# Designing a minibinder against HxlR

The target is the bacterial HTH-type transcriptional activator HxlR.

Target sequence: MDRTMILDAYDPQCPIRNILARMSDKWSLLVIYTLSQIEKMRFGDLRRAIPDISQKMLTVTLRTLEEDGFVTRTIYPEVPPRVEYALTIRAHSLLPHIQSLIVWAKENMEPIICDRKKAAGGKR

Starting binder sequence: SPSGEEIEERRMLLEEQAQTKRELRQAIRNHKRYKKQYARRIKEAIEAGESPEEVAALKAEAAIAINVSEVKIILTALMLALIEALLQ

In silico complex, binder last:
Amino acid sequence: MDRTMILDAYDPQCPIRNILARMSDKWSLLVIYTLSQIEKMRFGDLRRAIPDISQKMLTVTLRTLEEDGFVTRTIYPEVPPRVEYALTIRAHSLLPHIQSLIVWAKENMEPIICDRKKAAGGKR
Amino acid sequence: SPSGEEIEERRMLLEEQAQTKRELRQAIRNHKRYKKQYARRIKEAIEAGESPEEVAALKAEAAIAINVSEVKIILTALMLALIEALLQ
Repeated sequence: MDRTMILDAYDPQCPIRNILARMSDKWSLLVIYTLSQIEKMRFGDLRRAIPDISQKMLTVTLRTLEEDGFVTRTIYPEVPPRVEYALTIRAHSLLPHIQSLIVWAKENMEPIICDRKKAAGGKR
Repeated sequence: SPSGEEIEERRMLLEEQAQTKRELRQAIRNHKRYKKQYARRIKEAIEAGESPEEVAALKAEAAIAINVSEVKIILTALMLALIEALLQ
């Protein structure tokens, strides 16, 4: 990958930059992961699944994911209307890579976290 | 010698490191808290005589929230490791 291609990835209009921004945002990754657990979820279901996300942050995160093509929002004409969120085909194609990263992190970060706790505990 | 921009970028990384360490500790505390809260809610539902279907639904909700909170710990730890690599 040449330097020109990498610099184009920092363009706000570049799809690669948008994908990289989502992968670095833990709320976006967490929402994507959560939606992989249940095919369709309502806003309240997401809040119960991610209890420490604020309503404002979840709203912003879902809007961003919808704009970037990772989440669909569907309104069913009921009384009251039912709104559901689901992953797109693009987001489903990303899931194996996210899951691989999580598995790798579980296998490799536990020793690193334990080592840093020992160092912080006064061996310095 | 490092430029003023490089010095400012490193300072911001050190601040992000400190914040991410705090977030990791909070994520670990939250995970423990959610496990305790759901265990209590499930026990209370059983003692109140809620149906097996209602108890099963609460257990399913708990499993998702607990699993998601564990993933948050993992993702926060990854962010910290990246920041520390950049500070090398």

All structures and binding effects here are computed rather than measured, and may be mistaken.

## Along the binder's second helix

Step 1. The binder's Ala77 rests against the target's Ile113. Is A77F an upgrade?

Result: Yes, a predicted upgrade. Phe77 lies against the target's Met109 and Ile112, and its ring probably covers nonpolar surface that a methyl group cannot reach, outweighing some packing lost elsewhere. This design becomes the incumbent, the best so far and the base for further replacements.

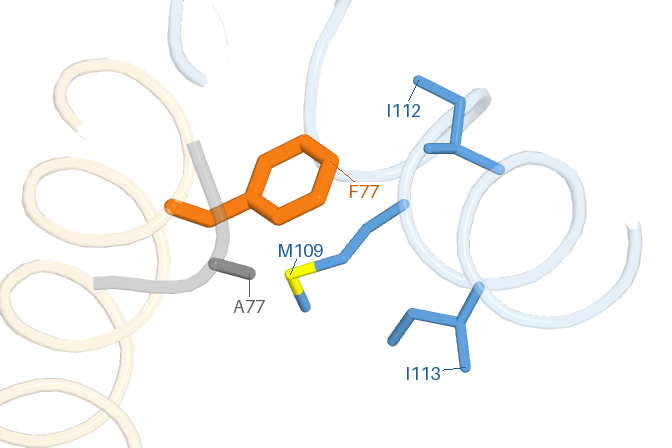
A77F beside the target's Met109, Ile112 and Ile113, with the old side chain gray, the new one orange and target residues blue. The close-ups each come from a single predicted structure, whose polar contacts are dashed; the description keeps to bonds found in a majority of the models.

Step 2. Binder Ala65 grazes target Arg48 and Ala49, Phe77 covers target Met109 and Ile112, and Leu78 nestles among target Leu101, Trp104 and Ala105. Do A65W, F77M and L78V together reduce affinity?

Result: Yes, predicted affinity falls sharply. No reliable bound arrangement emerges, so there are no new contacts to interpret. Tryptophan may crowd the interface while the other replacements weaken its packing, but their effects cannot be separated.

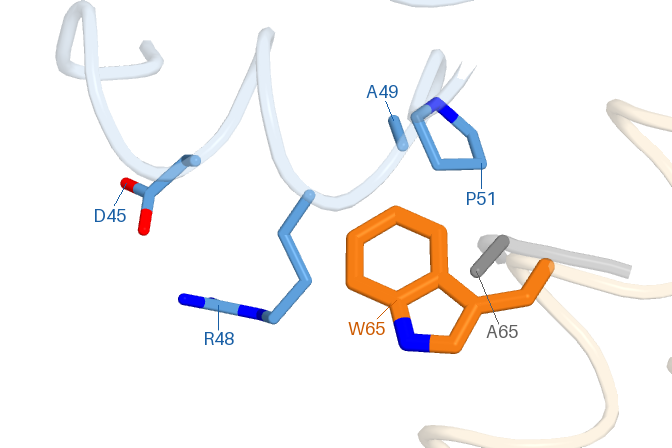
A65W near the target's Arg48, Ala49 and Pro51.

Step 3. The binder's Glu70 only brushes the target's Lys106. If E70M is introduced, is binding predicted to drop?

Result: No, it is predicted to stay level, and the incumbent stands. Met70 finds no lasting partner, and binder Asn67 loses its packing against target Tyr33. The glutamate's charge apparently contributes little here.

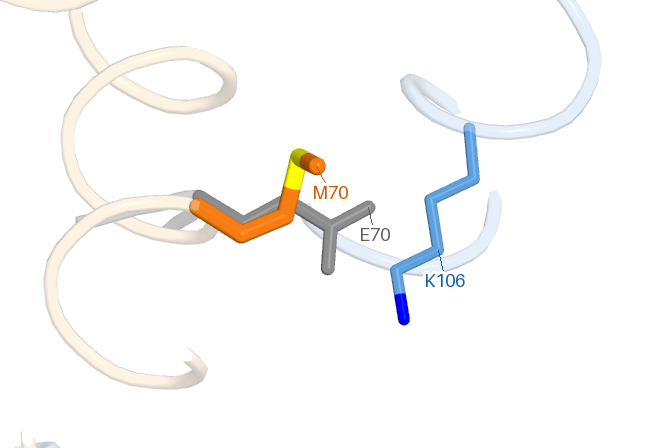
E70M near the target's Lys106.

## Around the target's Tyr33 and Asp52

Step 4. The binder's Asn67 leans on the target's Tyr33 and hydrogen-bonds to it. What happens to binding with N67H?

Result: Modelled binding stays put, so Asn67 remains. The binder shifts and its Val68 loses touch with Tyr33, but histidine keeps both the hydrogen bond and the packing. Its polar ring seems an adequate substitute for the amide.

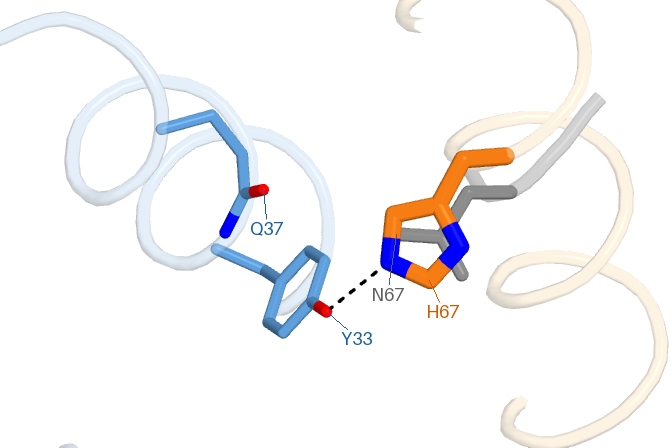
N67H beside the target's Tyr33 and Gln37.

Step 5. N67I swaps that same asparagine, the partner of target Tyr33, for a nonpolar side chain. Is this harmful or helpful to the complex?

Result: Harmful, by prediction. Ile67 still touches Tyr33 from a shifted position, but its side chain cannot hydrogen-bond. Since histidine keeps the bond and holds level, the missing bond is the likely cost.

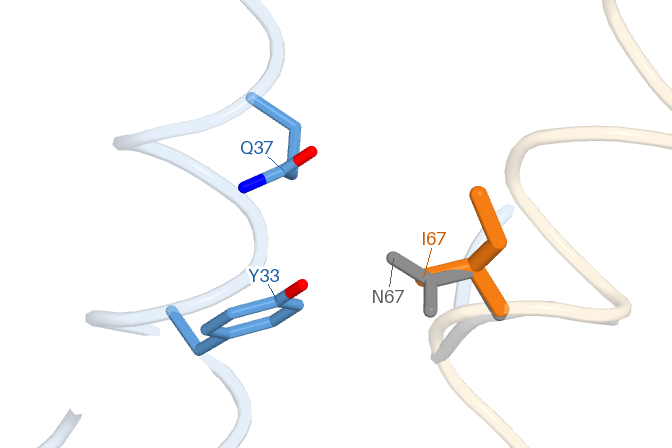
N67I beside the target's Tyr33 and Gln37.

Step 6. On the binder's first helix, Lys32 has no stable target contact, while Tyr34 touches target Pro51 and hydrogen-bonds to the backbone of Asp52. Binder Phe77 covers target Met109 and Ile112. Does combining K32I, Y34R and F77A improve, impair or maintain binding?

Result: It is expected to impair binding. The binder shifts, and Ile32 remains out of contact. Arg34 keeps Pro51 but bonds to the backbone of target Arg48 and Ala49, while Ala77 returns to target Ile113. Undoing step 1 plausibly contributes, though the other replacements may matter too.

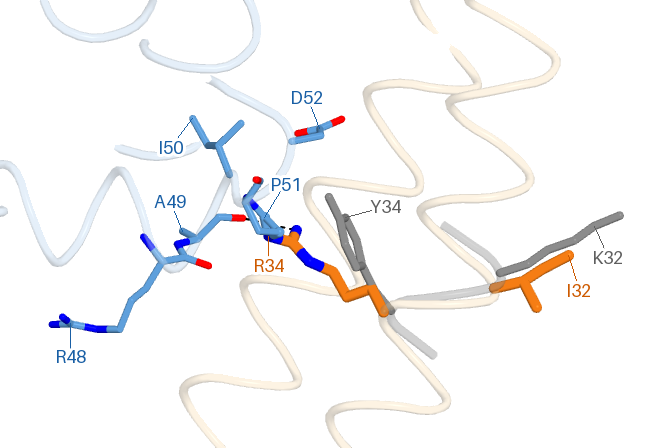
Y34R and K32I with the target's stretch from Arg48 to Asp52.

Step 7. Binder Lys72 lies along target Trp27 and Leu30 and forms a salt bridge with Asp52, while binder Leu86 touches target Leu7. Is K72I with L86P an upgrade?

Result: No, a predicted downgrade. The binder repositions, with Ile72 meeting target Leu30, Pro51 and Asp52. The salt bridge and the contacts with Trp27 and Leu7 disappear. Proline may also disturb the end of the helix, so neither replacement can be blamed alone.

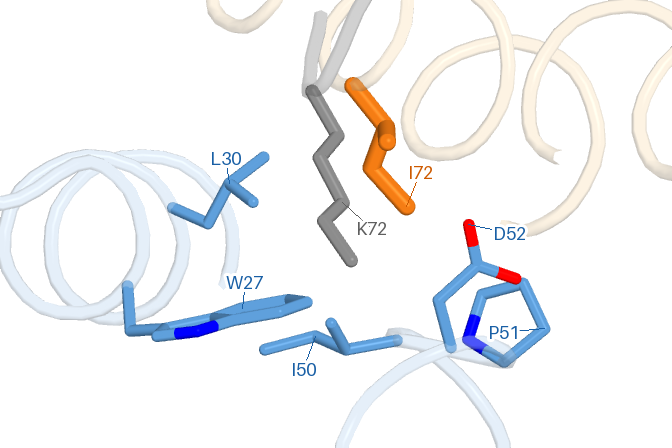
K72I among the target's Trp27, Leu30, Pro51 and Asp52.

Step 8. Binder Val71 sits among target Leu30, Tyr33 and Ile102, and its neighbour Lys72 reaches target Trp27, Leu30 and Asp52. Do V71L and K72R reduce affinity?

Result: Yes, computed affinity decreases. Both positions keep their partners, but Arg72 brings its positive charge close to target Lys26. The binder shifts, and its Asn67 loses the hydrogen bond to Tyr33. Charge repulsion, extra bulk at position 71 or both could be responsible.

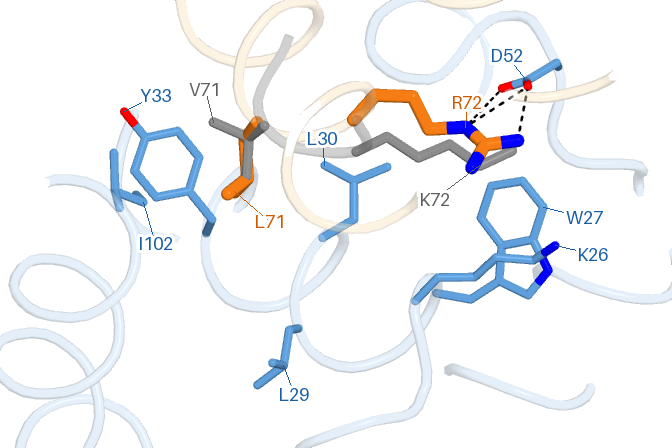
K72R and V71L with the target's Lys26, Trp27, Leu30, Tyr33, Asp52 and Ile102.

Step 9. Assume V71M alone replaces the valine lodged between target Leu30, Tyr33 and Ile102. Is binding predicted to drop?

Result: Yes, it is predicted to drop. Met71 touches the same residues, but binder Asn67 loses both its hydrogen bond and its packing with Tyr33. A longer side chain probably fits only by disturbing its neighbours.

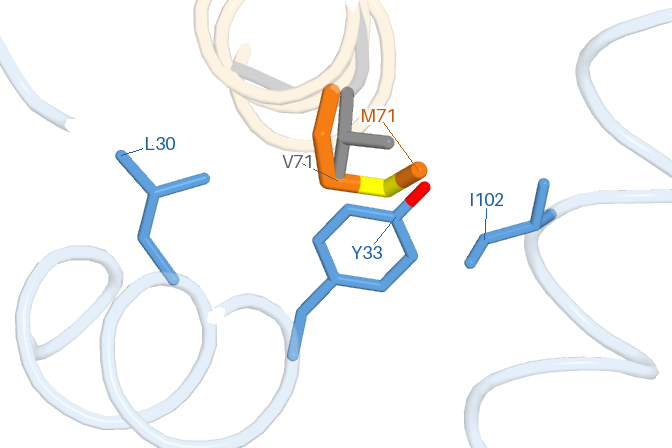
V71M among the target's Leu30, Tyr33 and Ile102.

## The margins of the interface

Step 10. The binder's Gln19, on the first helix, has no persistent contact with the target. What happens to binding with Q19M?

Result: Predicted binding hardly moves, and the replacement is not kept. Met19 also finds no partner, which probably explains why the change in polarity matters so little.

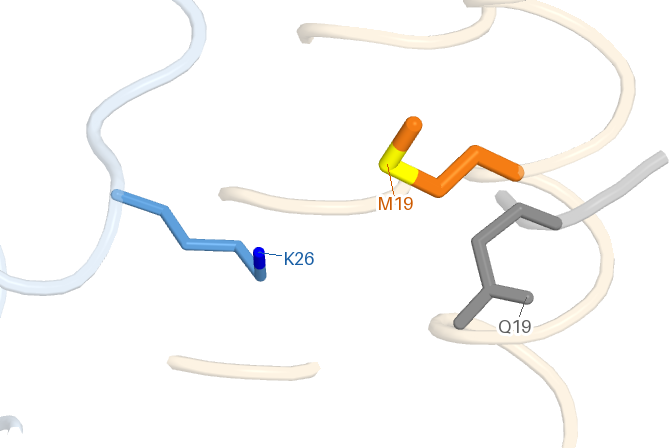
Q19M with the target's Lys26.

Step 11. The binder's Ile83, late in the second helix, likewise lacks a regular target partner. Is I83N harmful or helpful?

Result: Neither; it is modelled as roughly neutral. Asn83 stays unengaged. As the binder shifts, its Met79 gains target Lys26 and its Val68 loses target Tyr33, changes that may offset each other. The incumbent still carries only A77F.

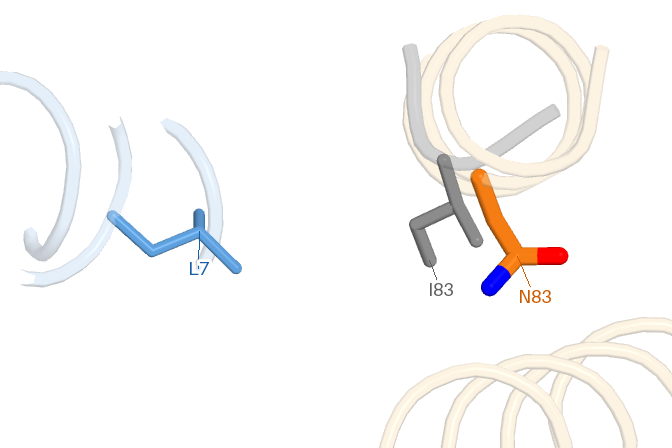
I83N with the target's Leu7.

## The target's surface from Ile102 to Arg116

Step 12. In the incumbent, Ala81 makes no sustained contact with the target. Does A81L improve, impair or maintain binding?

Result: It is predicted to improve binding, and joins the incumbent. Leu81 reaches the target's Trp104. The longer nonpolar side chain probably fills a gap and shields part of the indole ring from water.

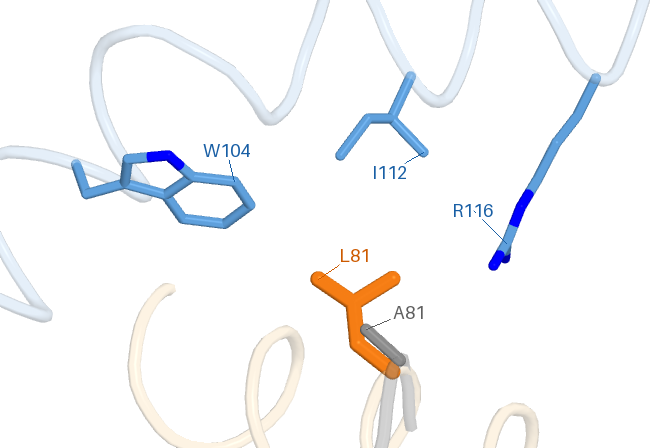
A81L near the target's Trp104, Ile112 and Arg116.

Step 13. Binder Val71 still rests against target Leu30, Tyr33 and Ile102. Is V71W an upgrade?

Result: No, a large predicted downgrade. Trp71 keeps Tyr33 and Ile102 but trades Leu30 for target Ile98 and Gln99. Contacts rearrange elsewhere, and binder Leu81 loses target Trp104. The ring seems too large for this site, and the fresh contacts do not make up for the disruption.

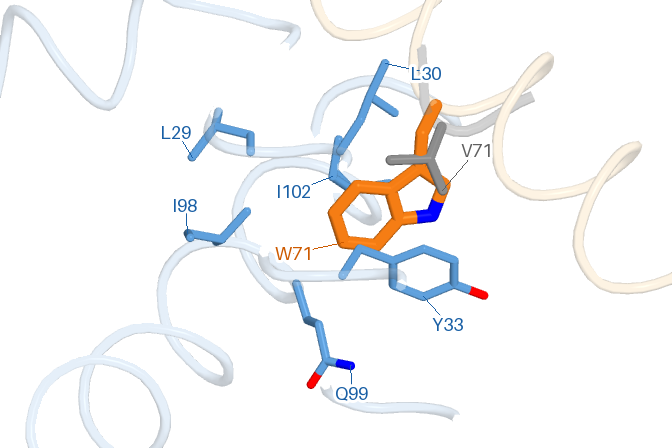
V71W with the target's Leu30, Tyr33, Ile98, Gln99 and Ile102.

Step 14. The binder's Phe77 spans the target's Met109 and Ile112. Does F77I reduce affinity?

Result: Yes, modelled affinity decreases greatly. Ile77 holds Met109 but loses Ile112. A shorter, branched side chain presumably cannot match the ring's reach, although the contacts alone do not explain so large a fall.

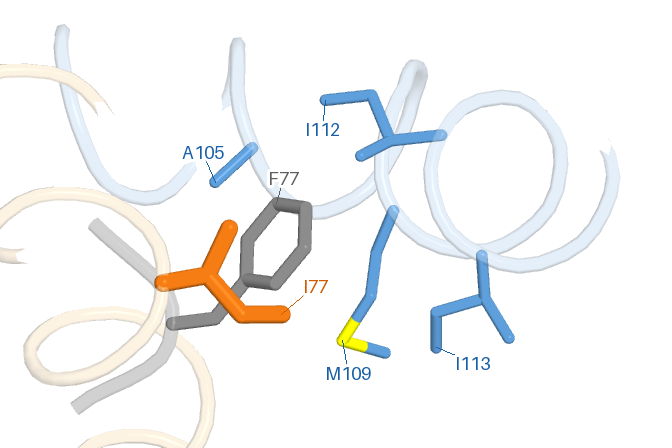
F77I near the target's Ala105, Met109, Ile112 and Ile113.

Step 15. Binder Leu81 touches target Trp104, Glu84 forms a salt bridge with target Arg116, and Leu87 has no consistent partner. With L81I, E84K and L87A introduced, is binding predicted to drop?

Result: Yes, a drop is predicted. Ile81 leaves Trp104 and only skims target Ile112, Lys84 puts a positive charge against Arg116, and Ala87 stays unengaged. Lost packing and charge repulsion are both plausible causes.

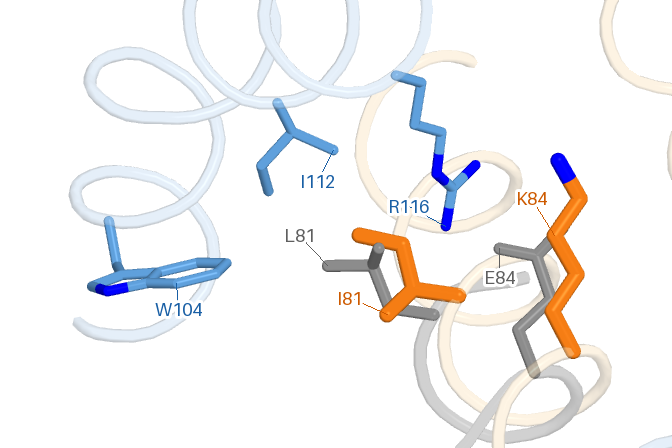
L81I and E84K beside the target's Trp104, Ile112 and Arg116.

## Across the middle of the interface

Step 16. Binder Glu9 has no steady partner, Ile64 touches target Ile38, and Lys72 lies on target Trp27 and Leu30 while pairing with Asp52. What happens to binding with E9I, I64L and K72L?

Result: Predicted binding increases, and all three enter the incumbent. Ile9 reaches target Ile16, and Leu64 adds target Gln37 and Ala49. Leu72 gives up the salt bridge but packs against target Lys26, Trp27, Leu30 and Asp52. Binder Val68 also gains target Ala49 and Ile50. Broader packing appears to outweigh the lost charge pair, though no single replacement can take the credit.

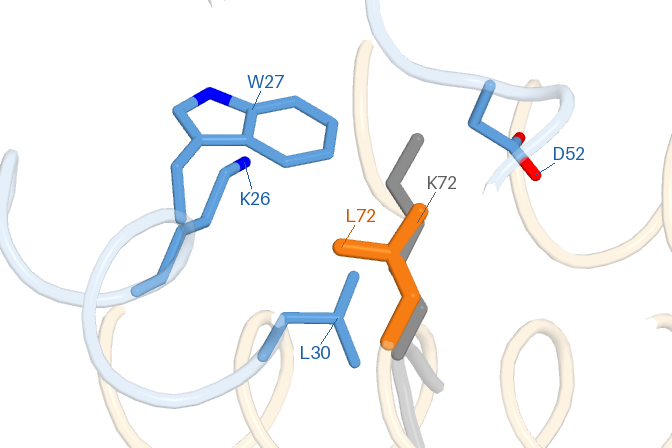
K72L among the target's Lys26, Trp27, Leu30 and Asp52.

Step 17. Binder Glu5 makes no lasting contact, while Ile74 rests on target Ile102 and Lys106. Is E5Y with I74Y harmful or helpful?

Result: Helpful, according to the prediction, and both are kept. Tyr5 remains unengaged, while Tyr74 leaves Ile102 and lies across target Ala105, Lys106 and Met109. Its broad ring may suit this helical surface, but its effect is not tested separately.

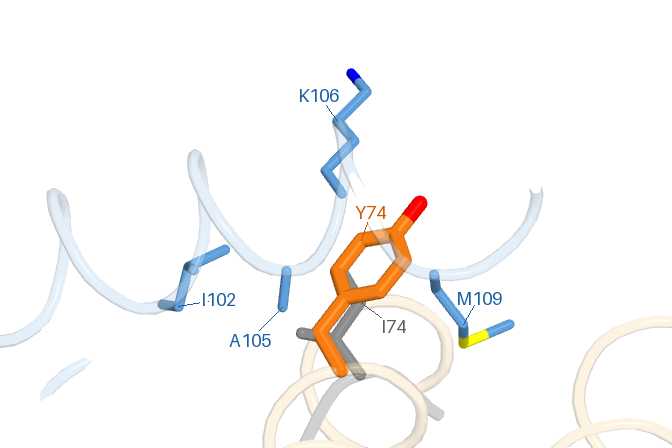
I74Y beside the target's Ile102, Ala105, Lys106 and Met109.

## The whole interface

The best design overall comes from step 17 and is predicted to bind far better than the start. It carries E5Y, E9I, I64L, K72L, I74Y, A77F and A81L.

Final sequence: SPSGYEIEIRRMLLEEQAQTKRELRQAIRNHKRYKKQYARRIKEAIEAGESPEEVAALKAEAALAINVSEVLIYLTFLMLLLIEALLQ

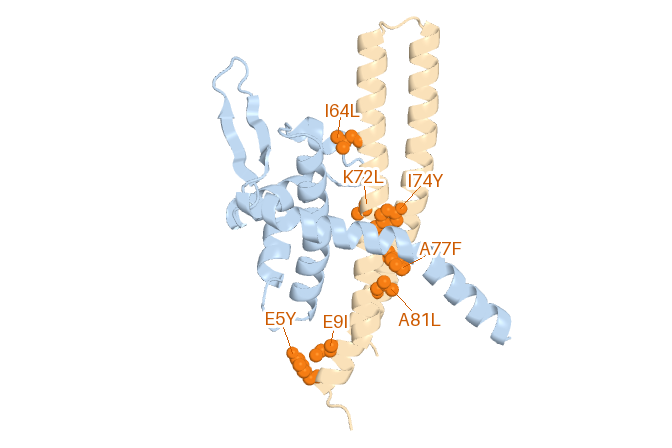
The final complex, with the target pale blue, the binder pale orange and side chains that differ from the start as orange spheres.

The predictions favor a largely nonpolar face on the binder's second helix, with each side chain sized to its site. Single replacements support phenylalanine at 77 against target Met109 and Ile112, leucine at 81 against target Trp104, and a compact valine at 71. The binder's Ile9, Leu64, Leu72 and Tyr74 are favored only as parts of combinations. Its Val68, Leu75 and Leu78 fill out the modelled core, though none is varied alone.

Around that core, the predictions favor a hydrogen-bonding asparagine or histidine at 67 for target Tyr33. The best design also keeps Glu23 and Glu84 opposite target Lys26 and Arg116, and Asn30 and Tyr34 bonded to target Asp52. The clearest things to avoid are extra bulk at 71, alanine or isoleucine at 77, and loss of the hydrogen bond at 67. Combined replacements also cast doubt on tryptophan at 65, arginine or isoleucine at 72, lysine at 84 and proline at 86.